The starting design is an antibody Fv set against strands and loops of a bacterial cupin type-2 domain-containing protein. Structures and outcomes alike are computed, so every statement about binding is a prediction from a modeled interface, not a measurement.

Target: MTDSIYPDLIKNLPDADIPYKGVRGKILQGENHQVIFFDIDPIGEVPAHTHGEQWGIVIEGEMHLIIGGEKKILTKGDRYHIPKGVVHSAVFKTRFFAVDIFEDKDRYKPRKK

Starting design: VH: QVQLQESGPGLVKPSETLSLTCTVSGFKITEGYWHWVRQAPGKGLEWLGVIWGKEGTKYNTPFTSRLTISVDTSKNQFSLKLSSVTAADTAVYYCARLGIFSFGHWGQGTLVTVSS VL: EIVLTQSPDFQSVTPKEKVTITCRASQSIYDDLHWYQQKPDQSPKLLIKHASTLESGIPSRFSGSGSGTDFTLTINSLEAEDAATYYCQQTDGVISTFGQGTKLEIK

Backbone model:
């Protein structure tokens, strides 16, 4: 089992309560935004859904993203922008790490211990 | 448990408009990709088109001039209209949901016959 | 436009045998190839997604392989209930294309 690439500064943040199998995240909570540090298994899948605006950058791995009906293949250093209300879904071809900022400040709740 | 159910007339006259509705339960229609697929008797599956959100659509090239897919968010339904039908449009019509890059949920299908 | 060509169109098989069905794409589609089973008067049923991932609830005698342009569906130790028509499907974002189908019958 491979270790996370995130340092303790990130690992010690609250865990996000994420309803998708194989999808983990750490929450950095802002006043008007939420930042998630994702750590996703190769079997991780995100079904089609909508929410407020999201921006992200791939730290490591490969994601296949459908956004607004168009498929994108995203790897390390690639950035993606998901406008508010746009239907999107994803599958993760490798262990995957990304940093995303969400317009919705409560996109995810902290997981109870 | 997502369920899809096709409804509409089983008989349509040539040159008229074929109209079908798919009722979706167990999932919000505004959050998915919703497809129509048909199968002529004894033939293979033919993808017709998709709708997402309020108005996002893509149609299979041969159908771009005759096909309209629309959504009614208040009824959690999406619909197909195919104009100027001929006997070649006789088929079983399926609605389907794109899950994660594949169709995991299908309706049971409804036969539409184009005949005088 | 991507064309999917299946082989064979038809195969008569004996129970317990290994069956192989192929699907060839006209250009590379990575692993965006999915397999469906359809029995008479039924809607298609997803078997394999992303070339090789078995859908939940599908018997382990079904497997898929391949990437790029050449893909294979394998049934190890065929059972009578596997008599059906099998379709490969390619997805490009939300756009979809199906192969022509392969009909399996039991001898």
């Amino acid at each position: 089992m491979t270790d996370s690439i995130y340092p303790d500064l990130i690992k010690n943040l609250p865990d996000a309560d994420i309803p998708y199998k194989g999808v983990r995240g750490k929450i950095l909570q802002g006043e008007n935004h939420q930042v998630i540090f994702f750590d996703i298994d190769p079997i991780g899948e995100v079904p089609a859904h909508t929410h407020g605006e999201q921006w992200g950058i791939v730290i490591e791995g490969e994601m296949h993203l459908i956004i607004g009906g168009e498929k994108k293949i995203l790897t390390k250093g690639d950035r993606y922008h998901i406008p508010k209300g746009v239907v999107h879904s994803a599958v993760f071809k490798t262990r995957f790490f990304a940093v995303d900022i969400f317009e919705d400040k409560d996109r995810y709740k902290p997981r109870k211990k | 448990q997502v369920q899809l159910q096709e409804s509409g007339p089983g008989l349509v006259k040539p040159s008229e408009t074929l109209s079908l509705t798919c009722t979706v339960s167990g999932f919000k229609i505004t959050e998915g990709y919703w497809h129509w697929v048909r199968q002529a008797p004894g033939k293979g599956l033919e993808w017709l088109g998709v709708i997402w959100g309020k108005e996002g659509t893509k149609y299979n090239t041969p159908f771009t001039s005759r096909l309209t897919i629309s959504v009614d968010t208040s009824k959690n339904q999406f619909s197909l209209k195919l104009s100027s039908v001929t006997a070649a449009d006789t088929a079983v019509y399926y609605c389907a949901r794109l899950g994660i890059f594949s169709f995991g949920h299908w309706g049971q299908g409804t036969l539409v016959t184009v005949s005088s | 436009e991507i064309v999917l060509t299946q082989s064979p169109d038809f195969q008569s098989v004996t129970p317990k045998e290994k069956v192989t069905i192929t699907c060839r794409a006209s250009q590379s589609i990575y692993d965006d190839l999915h397999w469906y089973q359809q029995k008479p008067d039924q809607s298609p049923k997803l078997l394999i997604k992303h070339a090789s991932t078995l859908e939940s609830g599908i018997p382990s005698r079904f497997s898929g392989s391949g990437s790029g342009t050449d893909f294979t569906l394998t049934i190890n130790s065929l059972e009578a209930e596997d008599a059906a028509t099998y379709y490969c499907q390619q997805t490009d974002g939300v756009i979809s294309t199906f192969g022509q189908g392969t009909k399996l019958e039991i001898k």

Numbering is sequential along each chain; antibody residues are marked VH or VL, and unmarked residues are the target's. VH Y33 lies against A48, I66 and V87, VH I100 against E45 and P47, and VH F101 against H64, I66 and V91. VH E31 meets H49 and T50, and VH W52 covers G68 and G69. Salt bridges join VH K58 to E70, VL D31 to K93, VL D32 to K71 and VL K49 to E45.

In round 1, VH Y33L is predicted to bind far worse than the start. The tyrosine rests on A48, I66 and V87 and hydrogen-bonds to the V87 backbone. The variant has no reliable pose, but leucine lacks both ring and hydroxyl, suggesting that hydrophobicity alone is insufficient here.

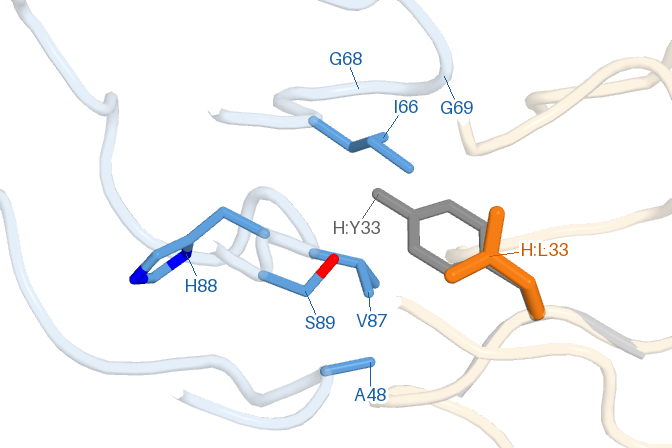
VH Y33L laid onto the earlier pose, with the old side chain gray, the new one orange, and target residues including A48, I66 and V87 blue. Throughout, dashed lines are the polar contacts of just the one model drawn; the text goes by what most predictions agree on, which may be fewer bonds.

Round 2 makes VH K58N, and predicted affinity decreases. Lysine pairs with E70 and hydrogen-bonds to the G69 backbone. The shorter, neutral asparagine probably cannot do both, although its placement is uncertain.

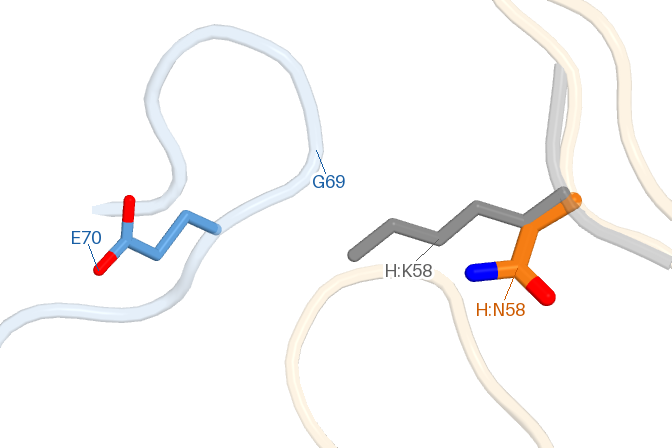
VH K58N beside G69 and E70.

VH T30L, in round 3, leaves predicted affinity about the same and is not kept. Threonine only grazes T50 and V87, and leucine only V87, as befits a position at the rim of the interface.

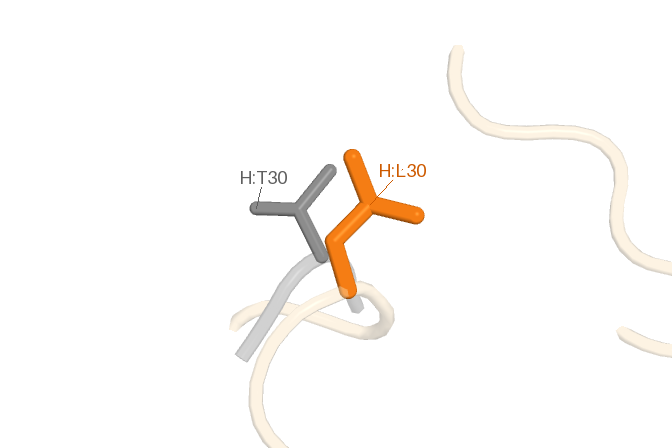
VH T30L, with no target residue close enough to draw.

With VH W52T in round 4, predicted binding is essentially unchanged, and the start remains the best design so far. Tryptophan's packing on G68 and G69 shrinks to a light touch on G69. Elsewhere, VH Y33 trades its hydrogen bond to the V87 backbone for one to S89, VL D92 pairs with K71, and packing on P47 and H64 is lost. These shifts may offset one another.

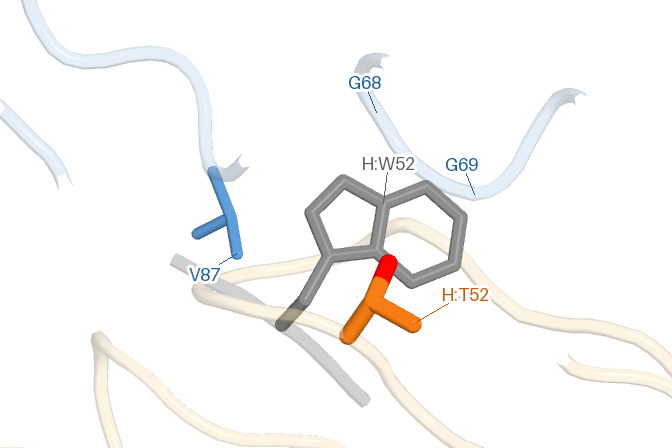
VH W52T near G68, G69 and V87.

Round 5 tests VH E31H, which is predicted to bind far worse. Glutamate lies against T50 while its backbone hydrogen-bonds to that of H49. Histidine could in principle keep that bond, so its ring may fit poorly, but no dependable pose confirms this.

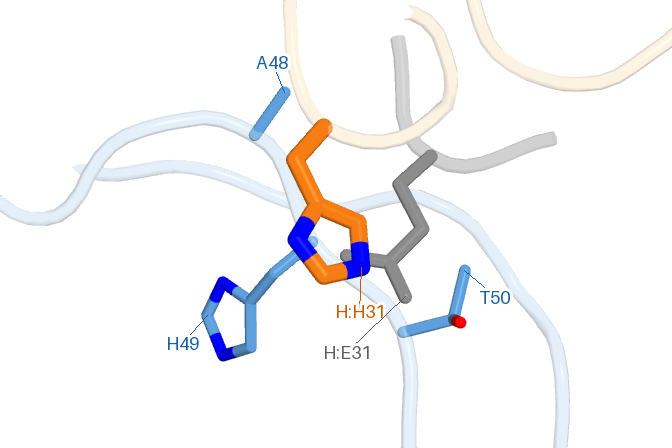
VH E31H with A48, H49 and T50.

In round 6, VL D31Y sharply decreases predicted affinity. Aspartate forms a salt bridge with K93, which a bulky, neutral tyrosine cannot reproduce. The variant cannot be placed with confidence, and either charge or size could be responsible.

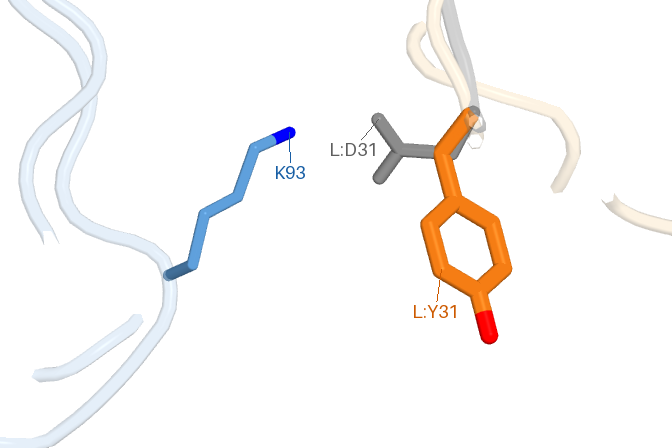
VL D31Y laid onto the earlier pose beside K93.

VH G32L, the edit of round 7, is predicted to bind worse. Glycine just brushes A48 and V87, and the leucine variant has no settled pose. A large side chain may crowd the loop between VH E31 and VH Y33.

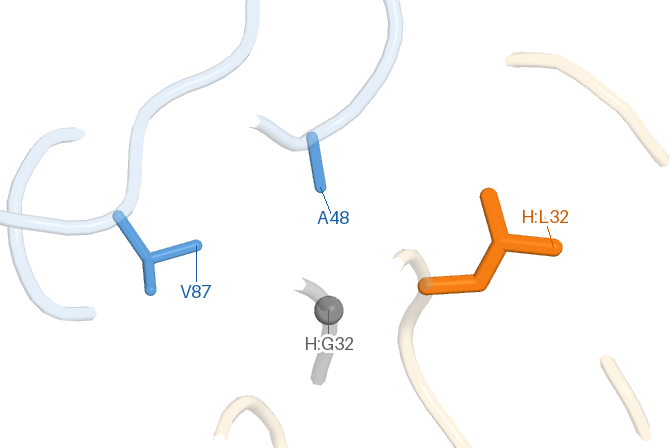
VH G32L near A48 and V87.

Round 8 brings VL S52T, with no appreciable change in predicted affinity. Neither residue makes lasting contact with the target, and serine stays.

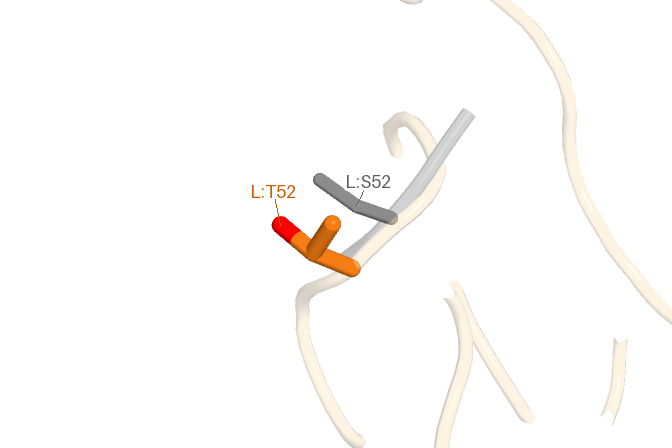
VL S52T, with no target residue within drawing range.

For VL D32N in round 9, predicted affinity decreases steeply. Aspartate pairs with K71; asparagine is nearly the same size but uncharged. The variant's pose is uncertain, yet so large a loss from so small a change points to the negative charge.

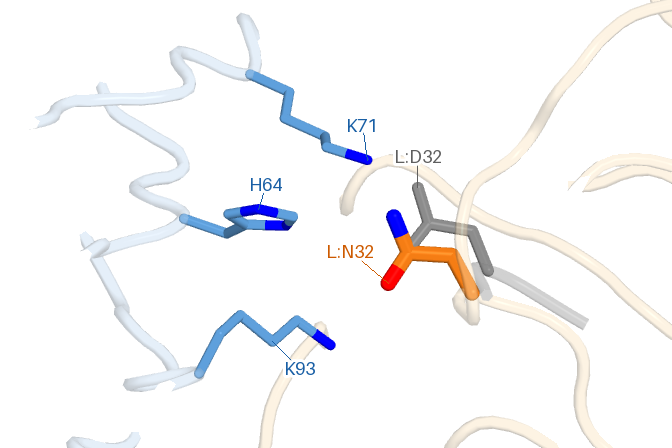
VL D32N laid onto the earlier pose, with H64, K71 and K93.

In round 10, VH I100T is predicted to bind better and is carried forward. Isoleucine rests on E45 and P47. Threonine hydrogen-bonds to E45, packs against E45, A90 and V91, and makes a backbone hydrogen bond to S89, while VH F101 gains contact with K71. A small side chain with a hydroxyl plausibly suits a site where a carboxylate adjoins nonpolar residues.

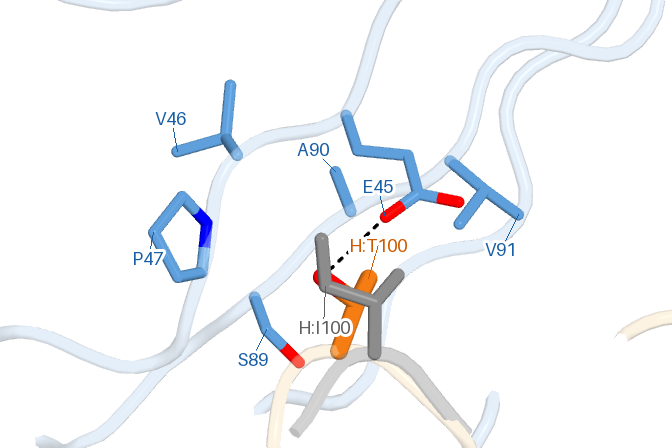
VH I100T among E45, P47, S89, A90 and V91.

Round 11 adds VH G32S, and predicted affinity increases, making this the best design so far. Serine, like glycine, only skims A48 and V87. VH Y33 moves its packing from G69 to G68 and loses a hydrogen bond to the G69 backbone, and VH K58 loses its salt bridge with E70. These contacts do not explain the gain.

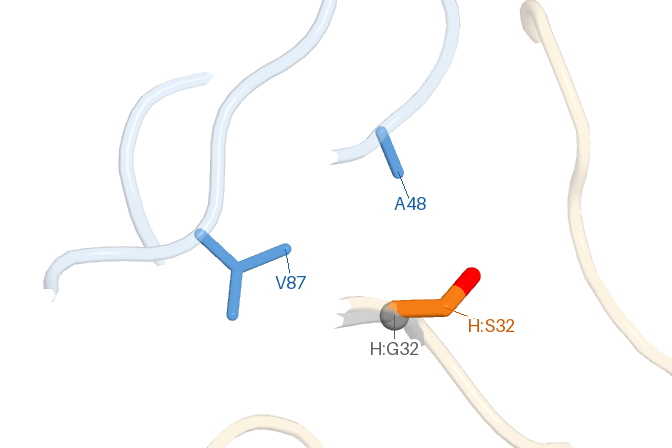
VH G32S near A48 and V87.

VH T100I restores isoleucine in round 12 and is predicted to bind far worse than the best design so far. Threonine here contacts E45 and V91, whereas isoleucine sits against I66, S89, A90 and V91. Salt bridges form from VH K58 to E70 and VL D92 to K71, but VH E31 loses H49 and T50, and VH Y33 loses a hydrogen bond to the G68 backbone. The larger, nonpolar residue appears to seat the antibody differently.

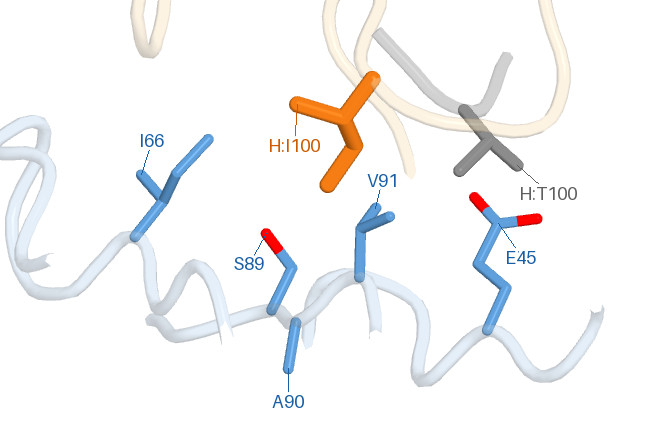
VH T100I with the old binder laid onto the new pose, showing E45, I66, S89, A90 and V91.

In round 13, VH L98Q increases predicted affinity and joins VH G32S/I100T in the best design so far. Leucine barely reaches A48, and glutamine only brushes A48 and I66. However, VH G99 gains a backbone-to-backbone hydrogen bond with A48, and VH T100 recovers its bonds to E45 and S89. The benefit is probably indirect, through the shape of CDR-H3.

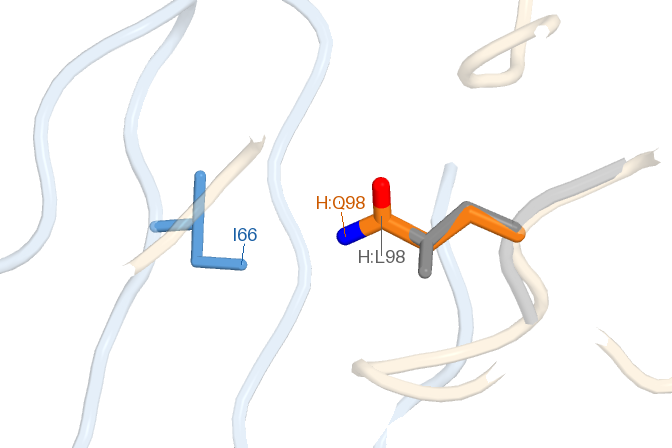
VH L98Q beside I66.

Round 14 tries VH T100Q, and the variant is predicted to bind worse. Glutamine keeps the backbone bond to S89 and the packing on E45 and V91, but exchanges A90 for V46 and loses the hydrogen bond to E45. A new salt bridge from VL D92 to K71 does not compensate. Polarity alone seems insufficient without threonine's short reach.

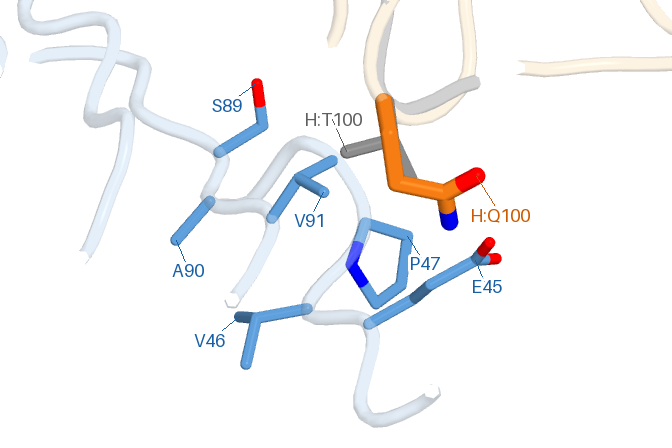
VH T100Q among E45, V46, S89, A90 and V91.

With VL D92E in round 15, predicted affinity holds roughly level, and the edit is not retained. Aspartate has only a glancing contact with K71, and glutamate has no persistent one. VL D31 also stops packing on K93, at little apparent cost.

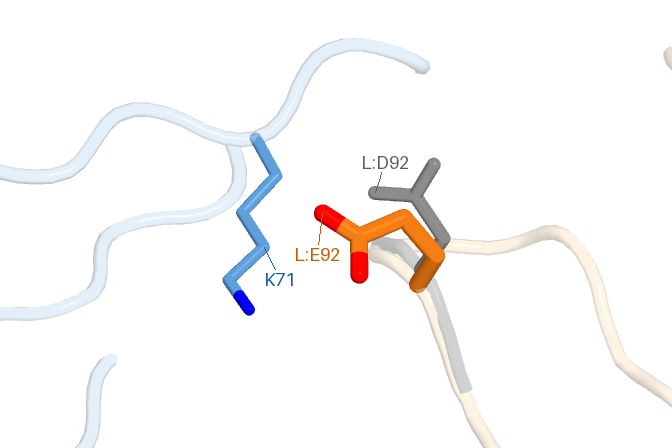
VL D92E near K71.

VH E31D decreases predicted affinity in round 16. Aspartate preserves the contacts with H49 and T50 and adds a hydrogen bond to T50. Meanwhile VH Y33 loses its packing and hydrogen bond at G68, whose backbone now bonds to VH W52. That rearrangement may outweigh the local gain.

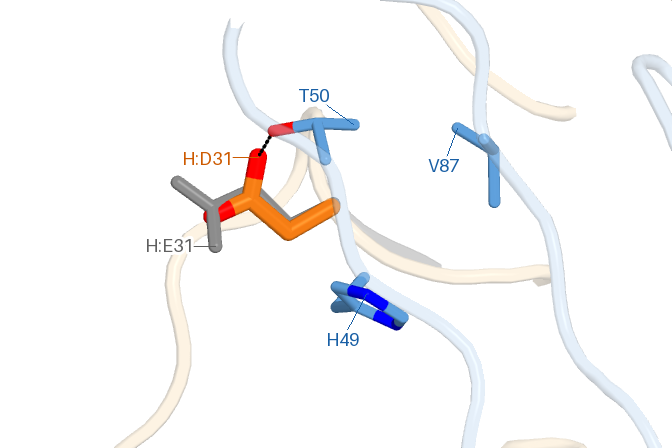
VH E31D with H49, T50 and V87.

In round 17, VH E31R is predicted to bind worse. Arginine keeps glutamate's contacts and adds hydrogen bonds to the side chain and backbone of T50, while VH T100 loses its packing on E45. That loss or the reversed charge may contribute, but the contacts give no clear cause.

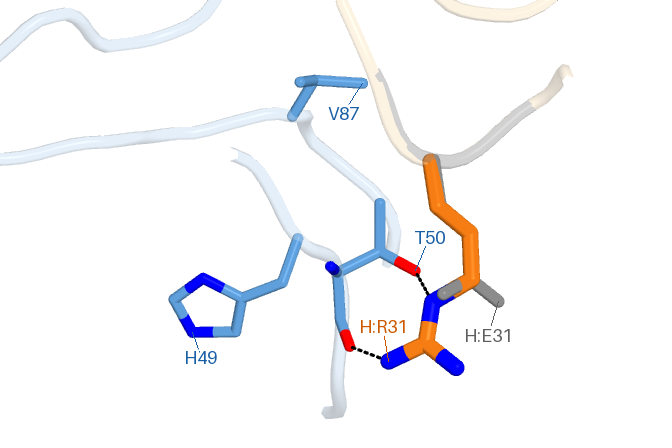
VH E31R with H49, T50 and V87.

Round 18 makes VH K58Y, and predicted affinity decreases greatly. In the best design so far, lysine bonds to the G69 backbone and pairs with E70; tyrosine holds no steady contact. VH Y33 also lets go of G68, and VL D31 no longer packs on K93. As with asparagine, the likely deficit is a long, positively charged side chain.

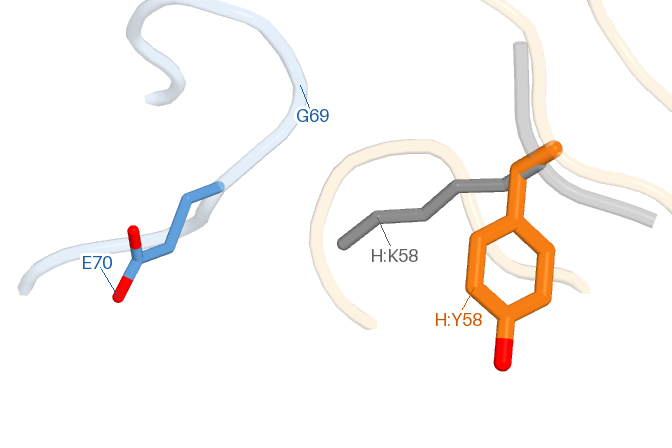
VH K58Y beside G69 and E70.

The best design overall is that of round 13, VH G32S/L98Q/I100T with VL unchanged, which is predicted to bind far better than the start.

Final design: VH: QVQLQESGPGLVKPSETLSLTCTVSGFKITESYWHWVRQAPGKGLEWLGVIWGKEGTKYNTPFTSRLTISVDTSKNQFSLKLSSVTAADTAVYYCARQGTFSFGHWGQGTLVTVSS VL: EIVLTQSPDFQSVTPKEKVTITCRASQSIYDDLHWYQQKPDQSPKLLIKHASTLESGIPSRFSGSGSGTDFTLTINSLEAEDAATYYCQQTDGVISTFGQGTKLEIK

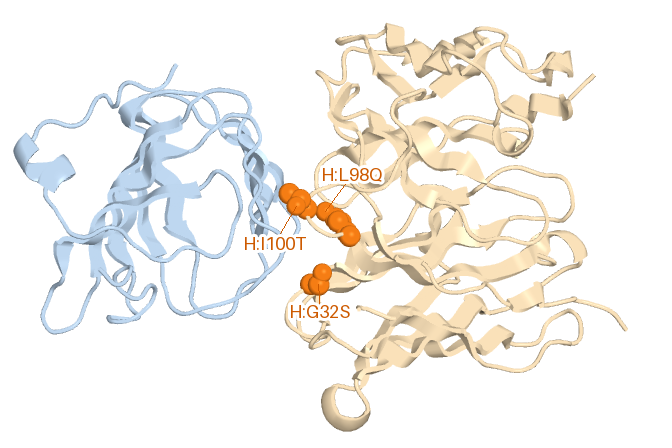
The final complex, with the target pale blue, the binder pale orange and side chains that differ from the start as orange spheres.

Against this target, the predictions favor an aromatic center flanked by complementary charges. Tyrosine at VH 33 covers A48, I66 and V87 and bonds to the target backbone. Lysine at VH 58 meets G69 and E70, and aspartates at VL 31 and VL 32 meet K93 and K71. VH F101 on H64, I66 and V91 and VL K49 on E45 also belong to the confidently modeled final interface, though neither is varied. At VH 100, threonine is preferred to isoleucine or glutamine, apparently because it bonds to E45 while fitting against A90 and V91. Glutamate is favored at VH 31 over histidine, aspartate and arginine, even though the last two add hydrogen bonds. Serine at VH 32 and glutamine at VH 98 help with little direct contact.

The predictions disfavor neutral replacements at VH 58, VL 31 and VL 32, and leucine at VH 32 or VH 33. The edits tried at VH 30, VH 52, VL 52 and VL 92 are tolerated but offer no predicted gain.